The surface this binder covers belongs to a DUF1805 domain-containing protein. It spans strands rich in hydrophobic side chains, neighboring loops and one side of a helix, with a few charged residues among them.

Target sequence: MNTIDIKIGNKNEVGYEIKMQNAVLVLVKTEKGFVMCGYLDIKTAEKLGDAACIVRGVKSVDDLLNAKIVEMTKKAEKLGIKLGVTGREALEKLS

The starting minibinder, 83 residues long: GPEISEMTFEEGLERIYEIMRNHPEVKDDVEETKKMIEEAMGDPEAVFSIVLLRASPIQNDEDAFRELIDIGEHIMQLLKEAS

The predicted pose of the binder on its target:
């Protein structure tokens, strides 16, 4: 597992790159929620009441920060996140 | 840690709950997590997502966080193989 220190606005946050059998699980978890690759089932995140956003086609935290949000929970939308913003832009509202 | 690849589904679940019981952030969520997993067993990716969402509050304990993710992947694969 790779742990990557990142800066989102003025906050220090942590991203993760976790080798799985056939892919790399990439995520950044912050105080208000998280951005993750497509392993996240968005319906489950809705049930738990999380602010969550999905990116696809990423293999690193840097990829995640530059990728576009393609799905999100209602709670993420209420924080002002819109589909098509970057992972970095989404995390600025989730920090 | 223990050889995760050799755990049964039930051993994997019990280890997840043990880790949760040892972390104040999630210890009170064990019974709800059991219920959610029982309801989601027809959907292996939903089971993995439940485990991931319970691991996220304890990401500061990197060993526990990694173990939860690895067990979650293992039990998801066991569910896929059983269907």
């Amino acid at each position: 597992m790779n742990t990557i220190d990142i800066k989102i606005g003025n906050k220090n946050e942590v991203g993760y790159e976790i080798k799985m059998q056939n892919a790399v699980l990439v995520l950044v978890k912050t105080e208000k929620g998280f951005v993750m690759c497509g392993y996240l089932d968005i319906k489950t995140a809705e049930k738990l009441g999380d602010a969550a956003c999905i990116v696809r086609g990423v293999k690193s935290v840097d990829d995640l920060l530059n990728a576009k949000i393609v799905e999100m929970t209602k709670k993420a939308e209420k924080l002002g996140i819109k589909l098509g913003v970057t992972g970095r832009e989404a995390l600025e509202k989730l920090s | 840690g223990p050889e995760i690849s050799e755990m049964t589904f039930e051993e994997g679940l019990e280890r997840i709950y043990e880790i949760m019981r040892n972390h104040p952030e999630v210890k009170d969520d064990v019974e709800e997590t059991k219920k959610m997993i029982e309801e989601a067993m027809g959907d292996p990716e939903a089971v993995f997502s439940i485990v991931l969402l319970r691991a996220s509050p304890i990401q500061n304990d990197e060993d526990a966080f990694r173990e939860l993710i690895d067990i979650g992947e293992h039990i998801m694969q066991l569910l896929k193989e059983a269907s």

The binder engages mainly through its helices 3 and 4. All structures and outcomes here are computed predictions, with no laboratory measurement behind them. Each variant is made from, and compared with, the best design so far, called the parent.

## Variant 1

Problem: What happens on mutating Arg54 to Leu in binder helix 3 and Met76 to Trp in helix 4?

Solution: The variant underperforms in silico and is dropped. Arg54 only grazes target Leu48, as Met76 does target Tyr39. The variant cannot be placed reliably, and these light contacts do not explain the loss.

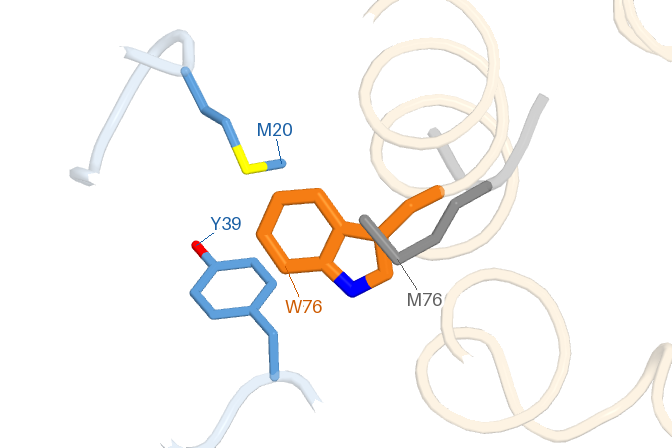
Met76 to Trp beside target Met20 and Tyr39, with the old side chain gray, the new one orange and target residues blue. Throughout, dashed lines are the polar contacts of just the one model drawn; the text follows the consensus of the predictions, so the two can differ.

## Variant 2

Problem: How does binder helix 3 respond to Leu52 to Tyr with Leu53 to Trp?

Solution: A far weaker binder is expected, so the parent stays. Leu52 rests on target Met36, while Leu53 nestles among target Phe34, Leu40, Thr44 and Leu48. No dependable binding arrangement emerges with the aromatics, suggesting that one or both are too bulky.

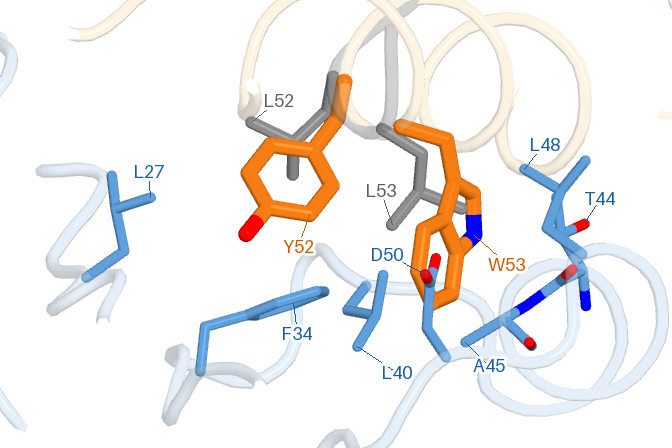
Leu52 to Tyr and Leu53 to Trp, overlaid on the parent's pose, with target Leu27, Phe34, Leu40, Thr44 and Leu48.

## Variant 3

Problem: What comes of Ser56 to Glu in binder helix 3 and Glu73 to Asp in helix 4?

Solution: This variant outperforms the parent in silico and replaces it. Ser56 simply touches target Lys29, whereas Glu56 adds a salt bridge. Asp73 preserves the contact with target Met20 and the hydrogen bond to the target's Gln21 backbone. The charge pair is a plausible cause, though neither mutation is tested alone.

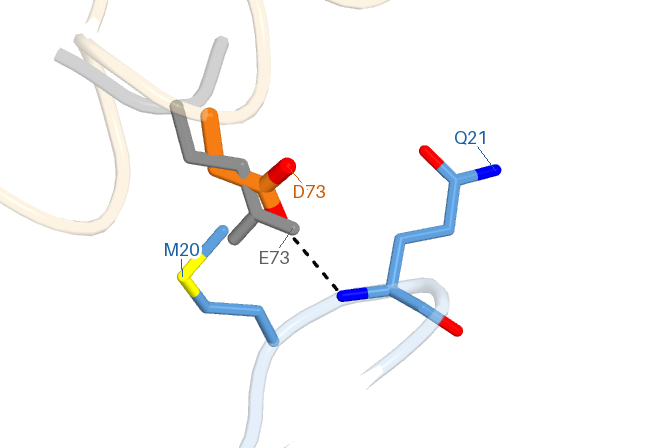
Glu73 to Asp beside target Met20 and Gln21.

## Variant 4

Problem: How does the binder fare with Glu56 to Gln plus Gln59 to Met, in the loop after helix 3?

Solution: The pair is predicted to be harmful and is discarded. Neutral Gln56 reaches target Phe34 but gives up the salt bridge, and Met59 adds target Leu27. Helix 4 also loses packing on target Tyr16, Ile18 and Leu25, so the cost may have several sources.

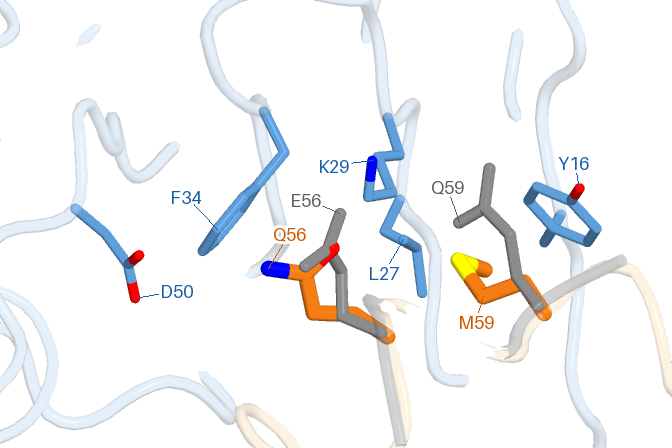
Gln59 to Met and Glu56 to Gln near target Tyr16, Leu27, Lys29 and Phe34.

## Variant 5

Problem: What does Phe65 to Val do in binder helix 4?

Solution: It underperforms badly in silico, and Phe65 stays. The ring lies against target Met1, Tyr16 and Ile18, and without it the binder's placement is uncertain. Valine, short and poorly suited to helices, probably cannot span this hydrophobic patch.

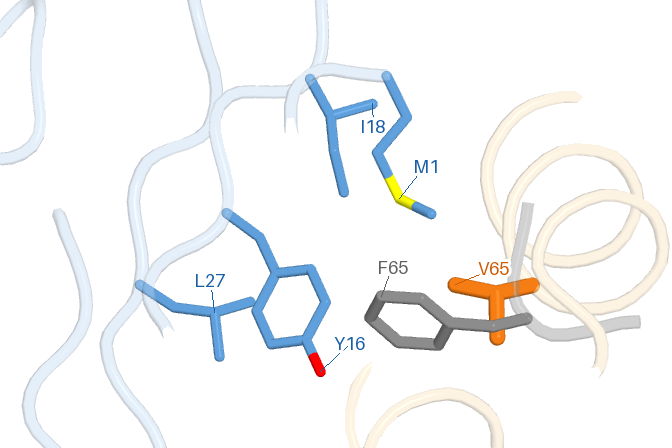
Phe65 to Val among target Met1, Tyr16, Ile18 and Leu27.

## Variant 6

Problem: Arg66 to Glu reverses a charge on binder helix 4. With what result?

Solution: The reversal is predicted to be helpful and is carried forward. Arg66 leans on target Met1 and Ile18. Glu66 keeps only the Met1 contact but adds a hydrogen bond to that residue's backbone, which may anchor the target's N-terminus. Binder Met76 also settles against target Tyr39.

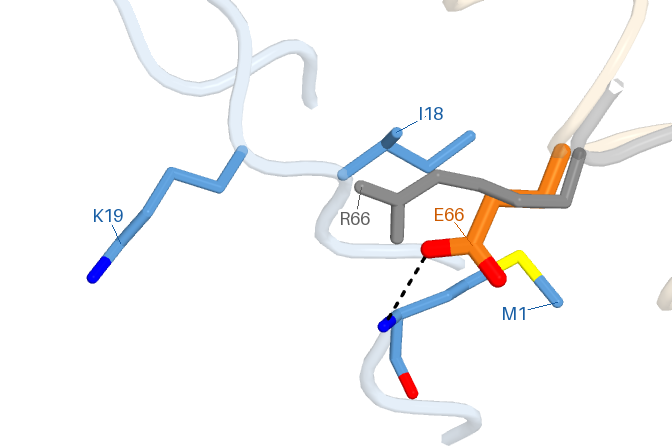
Arg66 to Glu near target Met1, Ile18 and Lys19.

## Variant 7

Problem: What if the binder takes Glu56 to Asp together with Glu66 to Leu?

Solution: Weaker binding is expected, and both glutamates remain. The shorter Asp56 touches target Lys29 without a salt bridge, and Leu66 touches target Met1 without a hydrogen bond. Either loss could be responsible, despite new contacts elsewhere with target Tyr16 and Gln21.

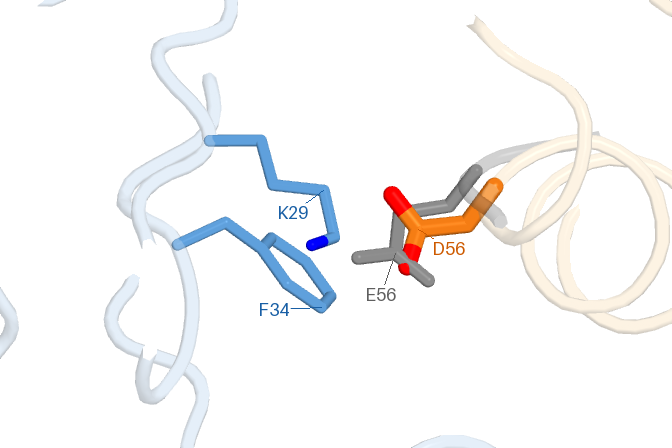
Glu56 to Asp beside target Lys29 and Phe34.

## Variant 8

Problem: What is the effect of Ile69 to Trp in binder helix 4?

Solution: The mutation is predicted to be very harmful and is rejected. Ile69 fits against target Ile18, Met20 and Leu25, while the variant yields no trustworthy complex. Tryptophan is hydrophobic too, so size or shape is the likely difficulty.

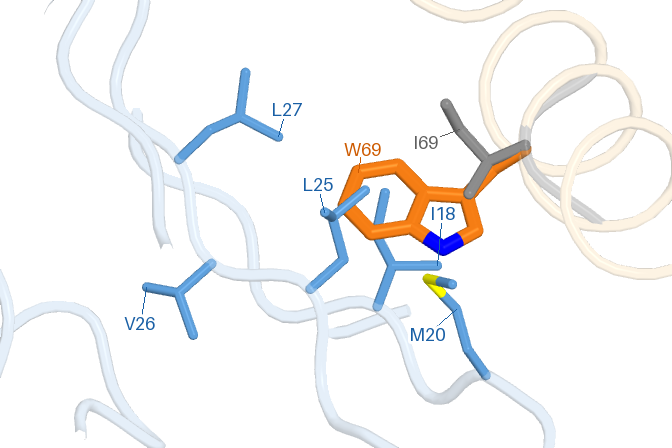
Ile69 to Trp, overlaid on the parent's pose, with target Ile18, Met20, Leu25 and Leu27.

## Variant 9

Problem: Where does Ala46 to Lys, in helix 3, leave the binder?

Solution: It is predicted to be harmless but no help, so the parent stands. Both side chains merely brush target Asp41 and Thr44, and the lysine forms no salt bridge. The position seems peripheral.

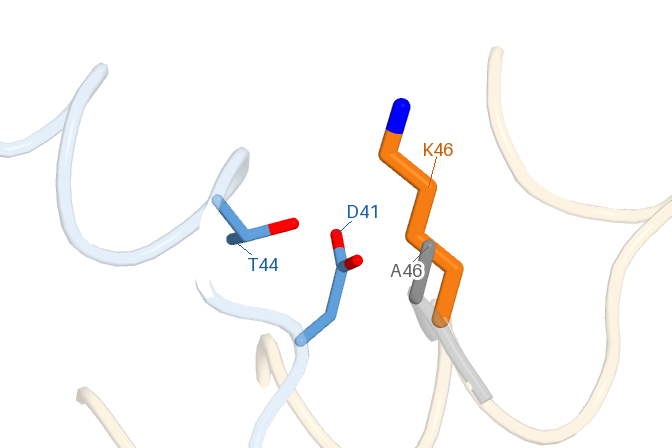
Ala46 to Lys near target Asp41 and Thr44.

## Variant 10

Problem: How does Phe65 to Leu in binder helix 4 compare with the parent?

Solution: The two perform about equally in silico, and Phe65 is retained. Leucine holds target Tyr16 and Ile18 while releasing target Met1 and Leu27, and backbone hydrogen bonds to target Lys29 appear elsewhere. Given the valine result, reach seems to matter more here than aromaticity.

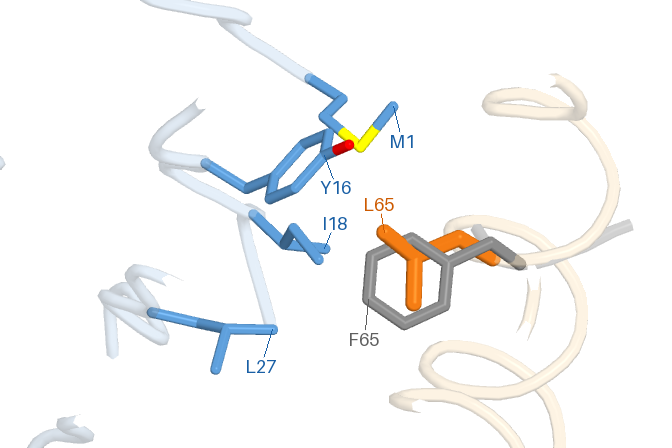
Phe65 to Leu among target Met1, Tyr16, Ile18 and Leu27.

## Variant 11

Problem: What follows from Gln59 to Val in the binder's loop?

Solution: Predicted binding is essentially unchanged, and the parent stays. Valine still lies against target Tyr16 and Lys29, although a backbone hydrogen bond with that tyrosine disappears. The bond appears dispensable, or is offset by binder Leu52 meeting target Leu25.

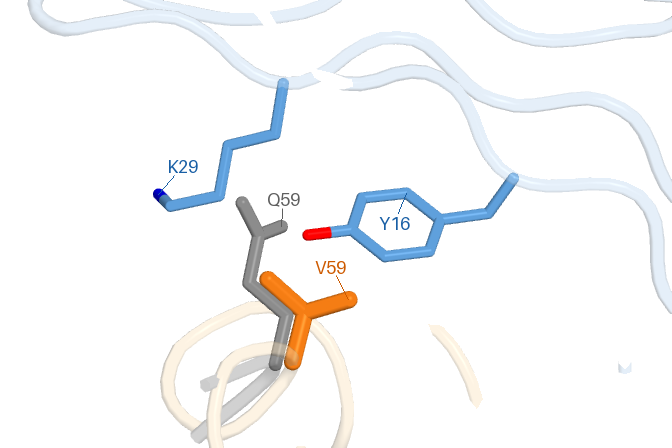
Gln59 to Val beside target Tyr16 and Lys29.

## Variant 12

Problem: How does Ile50 to Arg in binder helix 3 turn out?

Solution: It underperforms in silico and is set aside. Ile50 hardly reaches target Thr44. Arginine hydrogen-bonds to that threonine and forms a salt bridge with target Asp41, but also approaches the positive target Lys47. Repulsion, or binder Ser49 losing its packing on the threonine, may outweigh the new bonds.

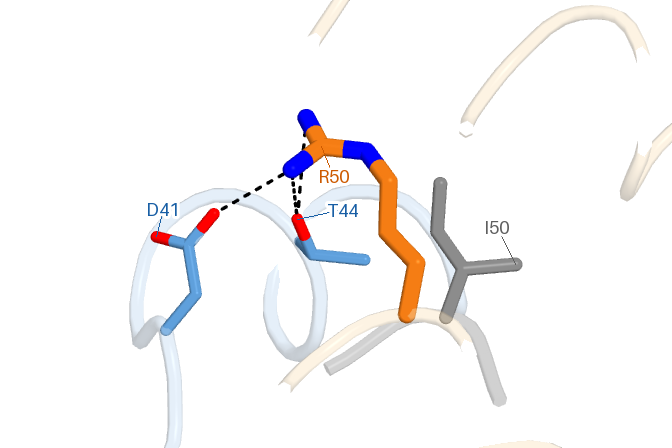
Ile50 to Arg near target Asp41 and Thr44.

## Variant 13

Problem: What does Gln59 to Asp do in the binder's loop?

Solution: The variant is expected to be a stronger binder and becomes the parent. Aspartate keeps the packing on target Tyr16 and Lys29, hydrogen-bonds to the tyrosine and adds a salt bridge to the lysine. Since neutral valine makes little difference, the negative charge probably supplies the gain.

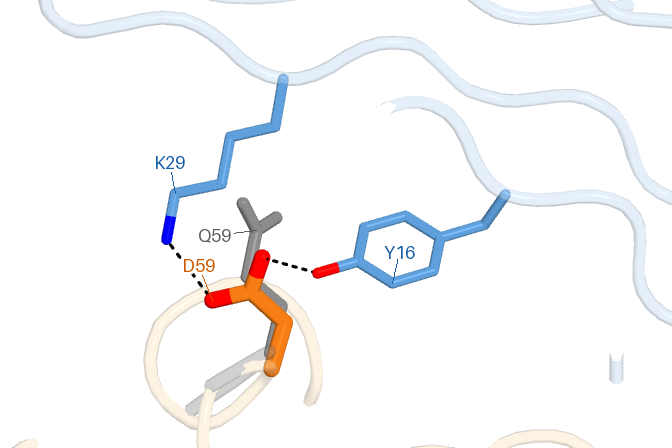
Gln59 to Asp beside target Tyr16 and Lys29.

## Variant 14

Problem: What happens with Leu53 to Tyr alone in binder helix 3?

Solution: It underperforms by a wide margin in silico, so Leu53 remains. Leucine contacts target Phe34, Leu40, Thr44, Ala45 and Leu48. Tyrosine keeps only the last and meets target Asp50, as though unable to fit the pocket. Binder Ser49 also loses its hydrogen bond to the target's Tyr39 backbone.

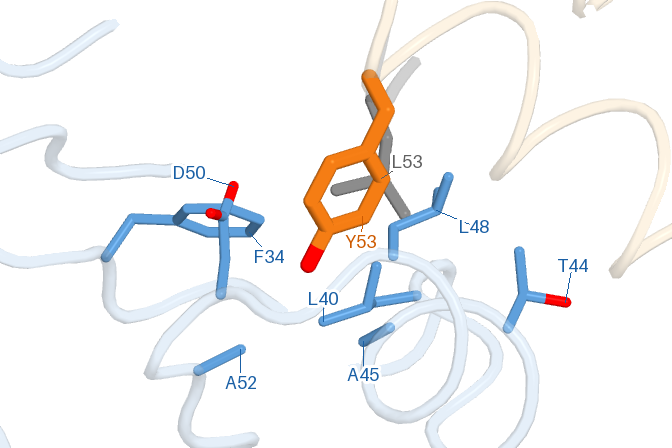
Leu53 to Tyr with target Phe34, Leu40, Thr44, Ala45, Leu48 and Asp50.

## Variant 15

Problem: How do Leu53 to Gln in helix 3 and Asp73 to Met in helix 4 affect the binder?

Solution: Together they are predicted to be very harmful, and neither is kept. No reliable complex is modelled. Glutamine would put a polar amide in leucine's largely hydrophobic pocket, and methionine cannot reproduce aspartate's hydrogen bond to the target's Gln21 backbone. Either could contribute.

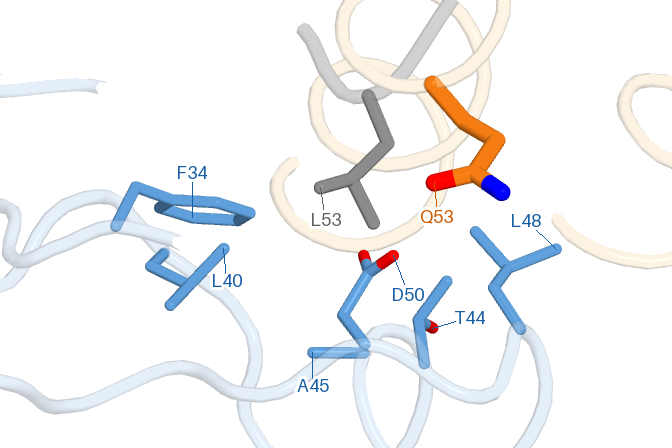
Leu53 to Gln with target Phe34, Leu40, Thr44, Ala45 and Leu48.

## Variant 16

Problem: What does Ile69 to Trp do now that the binder carries Asp59?

Solution: Again a much weaker binder is expected, and Ile69 stays. This time tryptophan is placed, keeping target Ile18 and Leu25 and adding target Leu27 and Met36. However, binder Glu62 loses a hydrogen bond to target Thr3, and binder Asp73 loses packing on target Gln21. The large ring may displace helix 4.

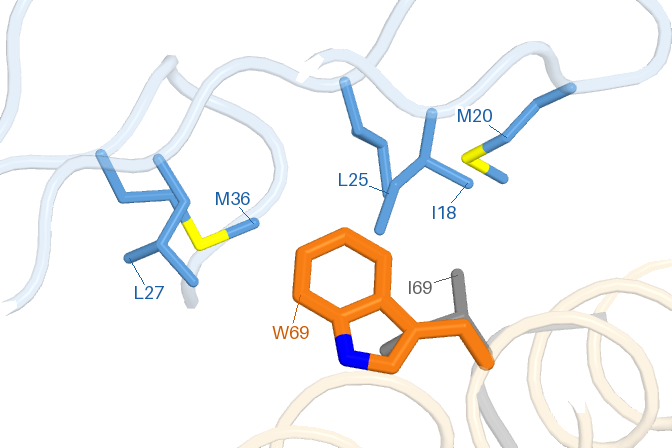
Ile69 to Trp among target Ile18, Met20, Leu25, Leu27 and Met36.

## Variant 17

Problem: What results from Glu56 to Ile in binder helix 3?

Solution: Isoleucine outperforms glutamate in silico and is adopted. The salt bridge to target Lys29 goes, but the packing and backbone hydrogen bond there persist, and Ile56 also reaches target Leu27 and Phe34. Hydrophobic burial apparently repays the lost charge pair, which the polar Gln and Asp tried earlier may be unable to do.

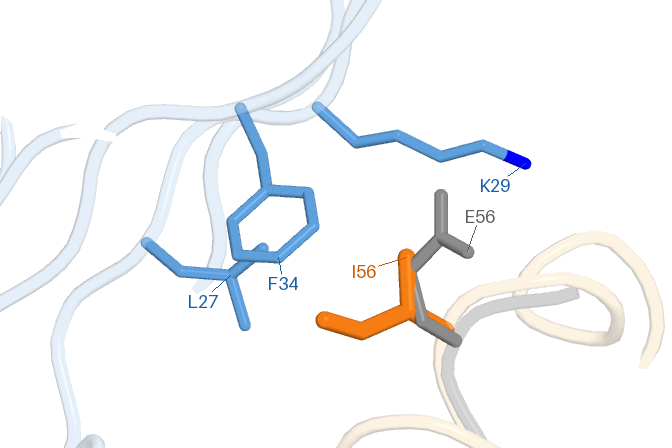
Glu56 to Ile beside target Leu27, Lys29 and Phe34.

## Variant 18

Problem: How does binder helix 4 fare with Glu62 to Leu and Asp70 to Leu?

Solution: The pair is predicted to be helpful, and both are kept. Leu62 stays against target Met1 and Thr3, trading a hydrogen bond to the threonine for packing on target Tyr16. Position 70 only skims target Lys19 before and after, with leucine also grazing target Ile18. Binder Phe65 gains target Leu27 as binder Ile69 loses target Leu25. Broader hydrophobic cover may explain the gain, but neither mutation is isolated.

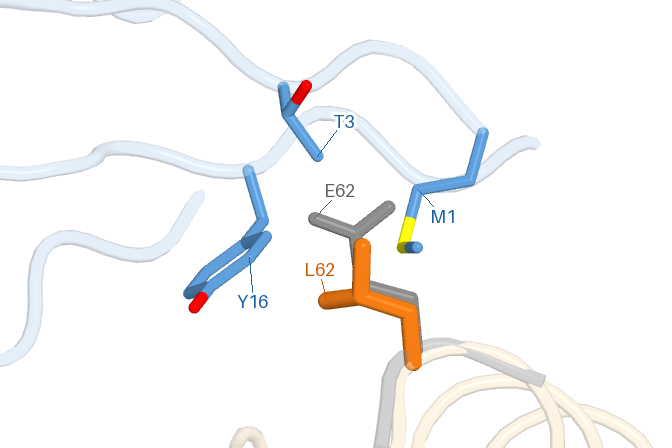
Glu62 to Leu near target Met1, Thr3 and Tyr16.

## What the predictions favor

Variant 18 is the best overall and far outperforms the start in silico. It carries Ser56 to Ile, Gln59 to Asp, Glu62 to Leu, Arg66 to Glu, Asp70 to Leu and Glu73 to Asp.

Final sequence: GPEISEMTFEEGLERIYEIMRNHPEVKDDVEETKKMIEEAMGDPEAVFSIVLLRAIPIDNDLDAFEELILIGDHIMQLLKEAS

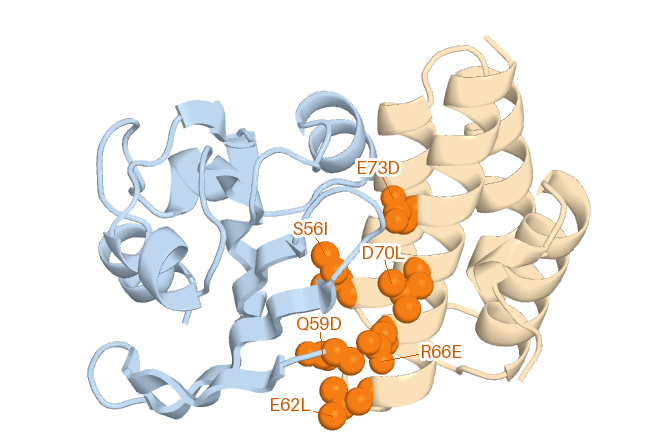
The final complex, with the target pale blue, the binder pale orange and side chains that differ from the start as orange spheres.

The predictions favor a binder with closely fitted hydrophobic side chains: Leu53 in the pocket around target Phe34 and Leu48, Ile56 against target Leu27 and Phe34, Phe or Leu at position 65 over target Tyr16 and Ile18, and Ile69 on target Ile18.

Around that core, they favor acids with specific partners: binder Asp59 with target Lys29, and binder Glu66 with the target's Met1 backbone. Binder Asp73, bonded to the target's Gln21 backbone, is supported only as part of a pair, as are binder Leu62 and Leu70.

On the binder, they disfavor large aromatics at positions 53 and 69, valine at 65, arginine at 50 near target Lys47, and possibly a polar residue at 53. Extra contacts seem to be of little use when they bring crowding or a nearby like charge.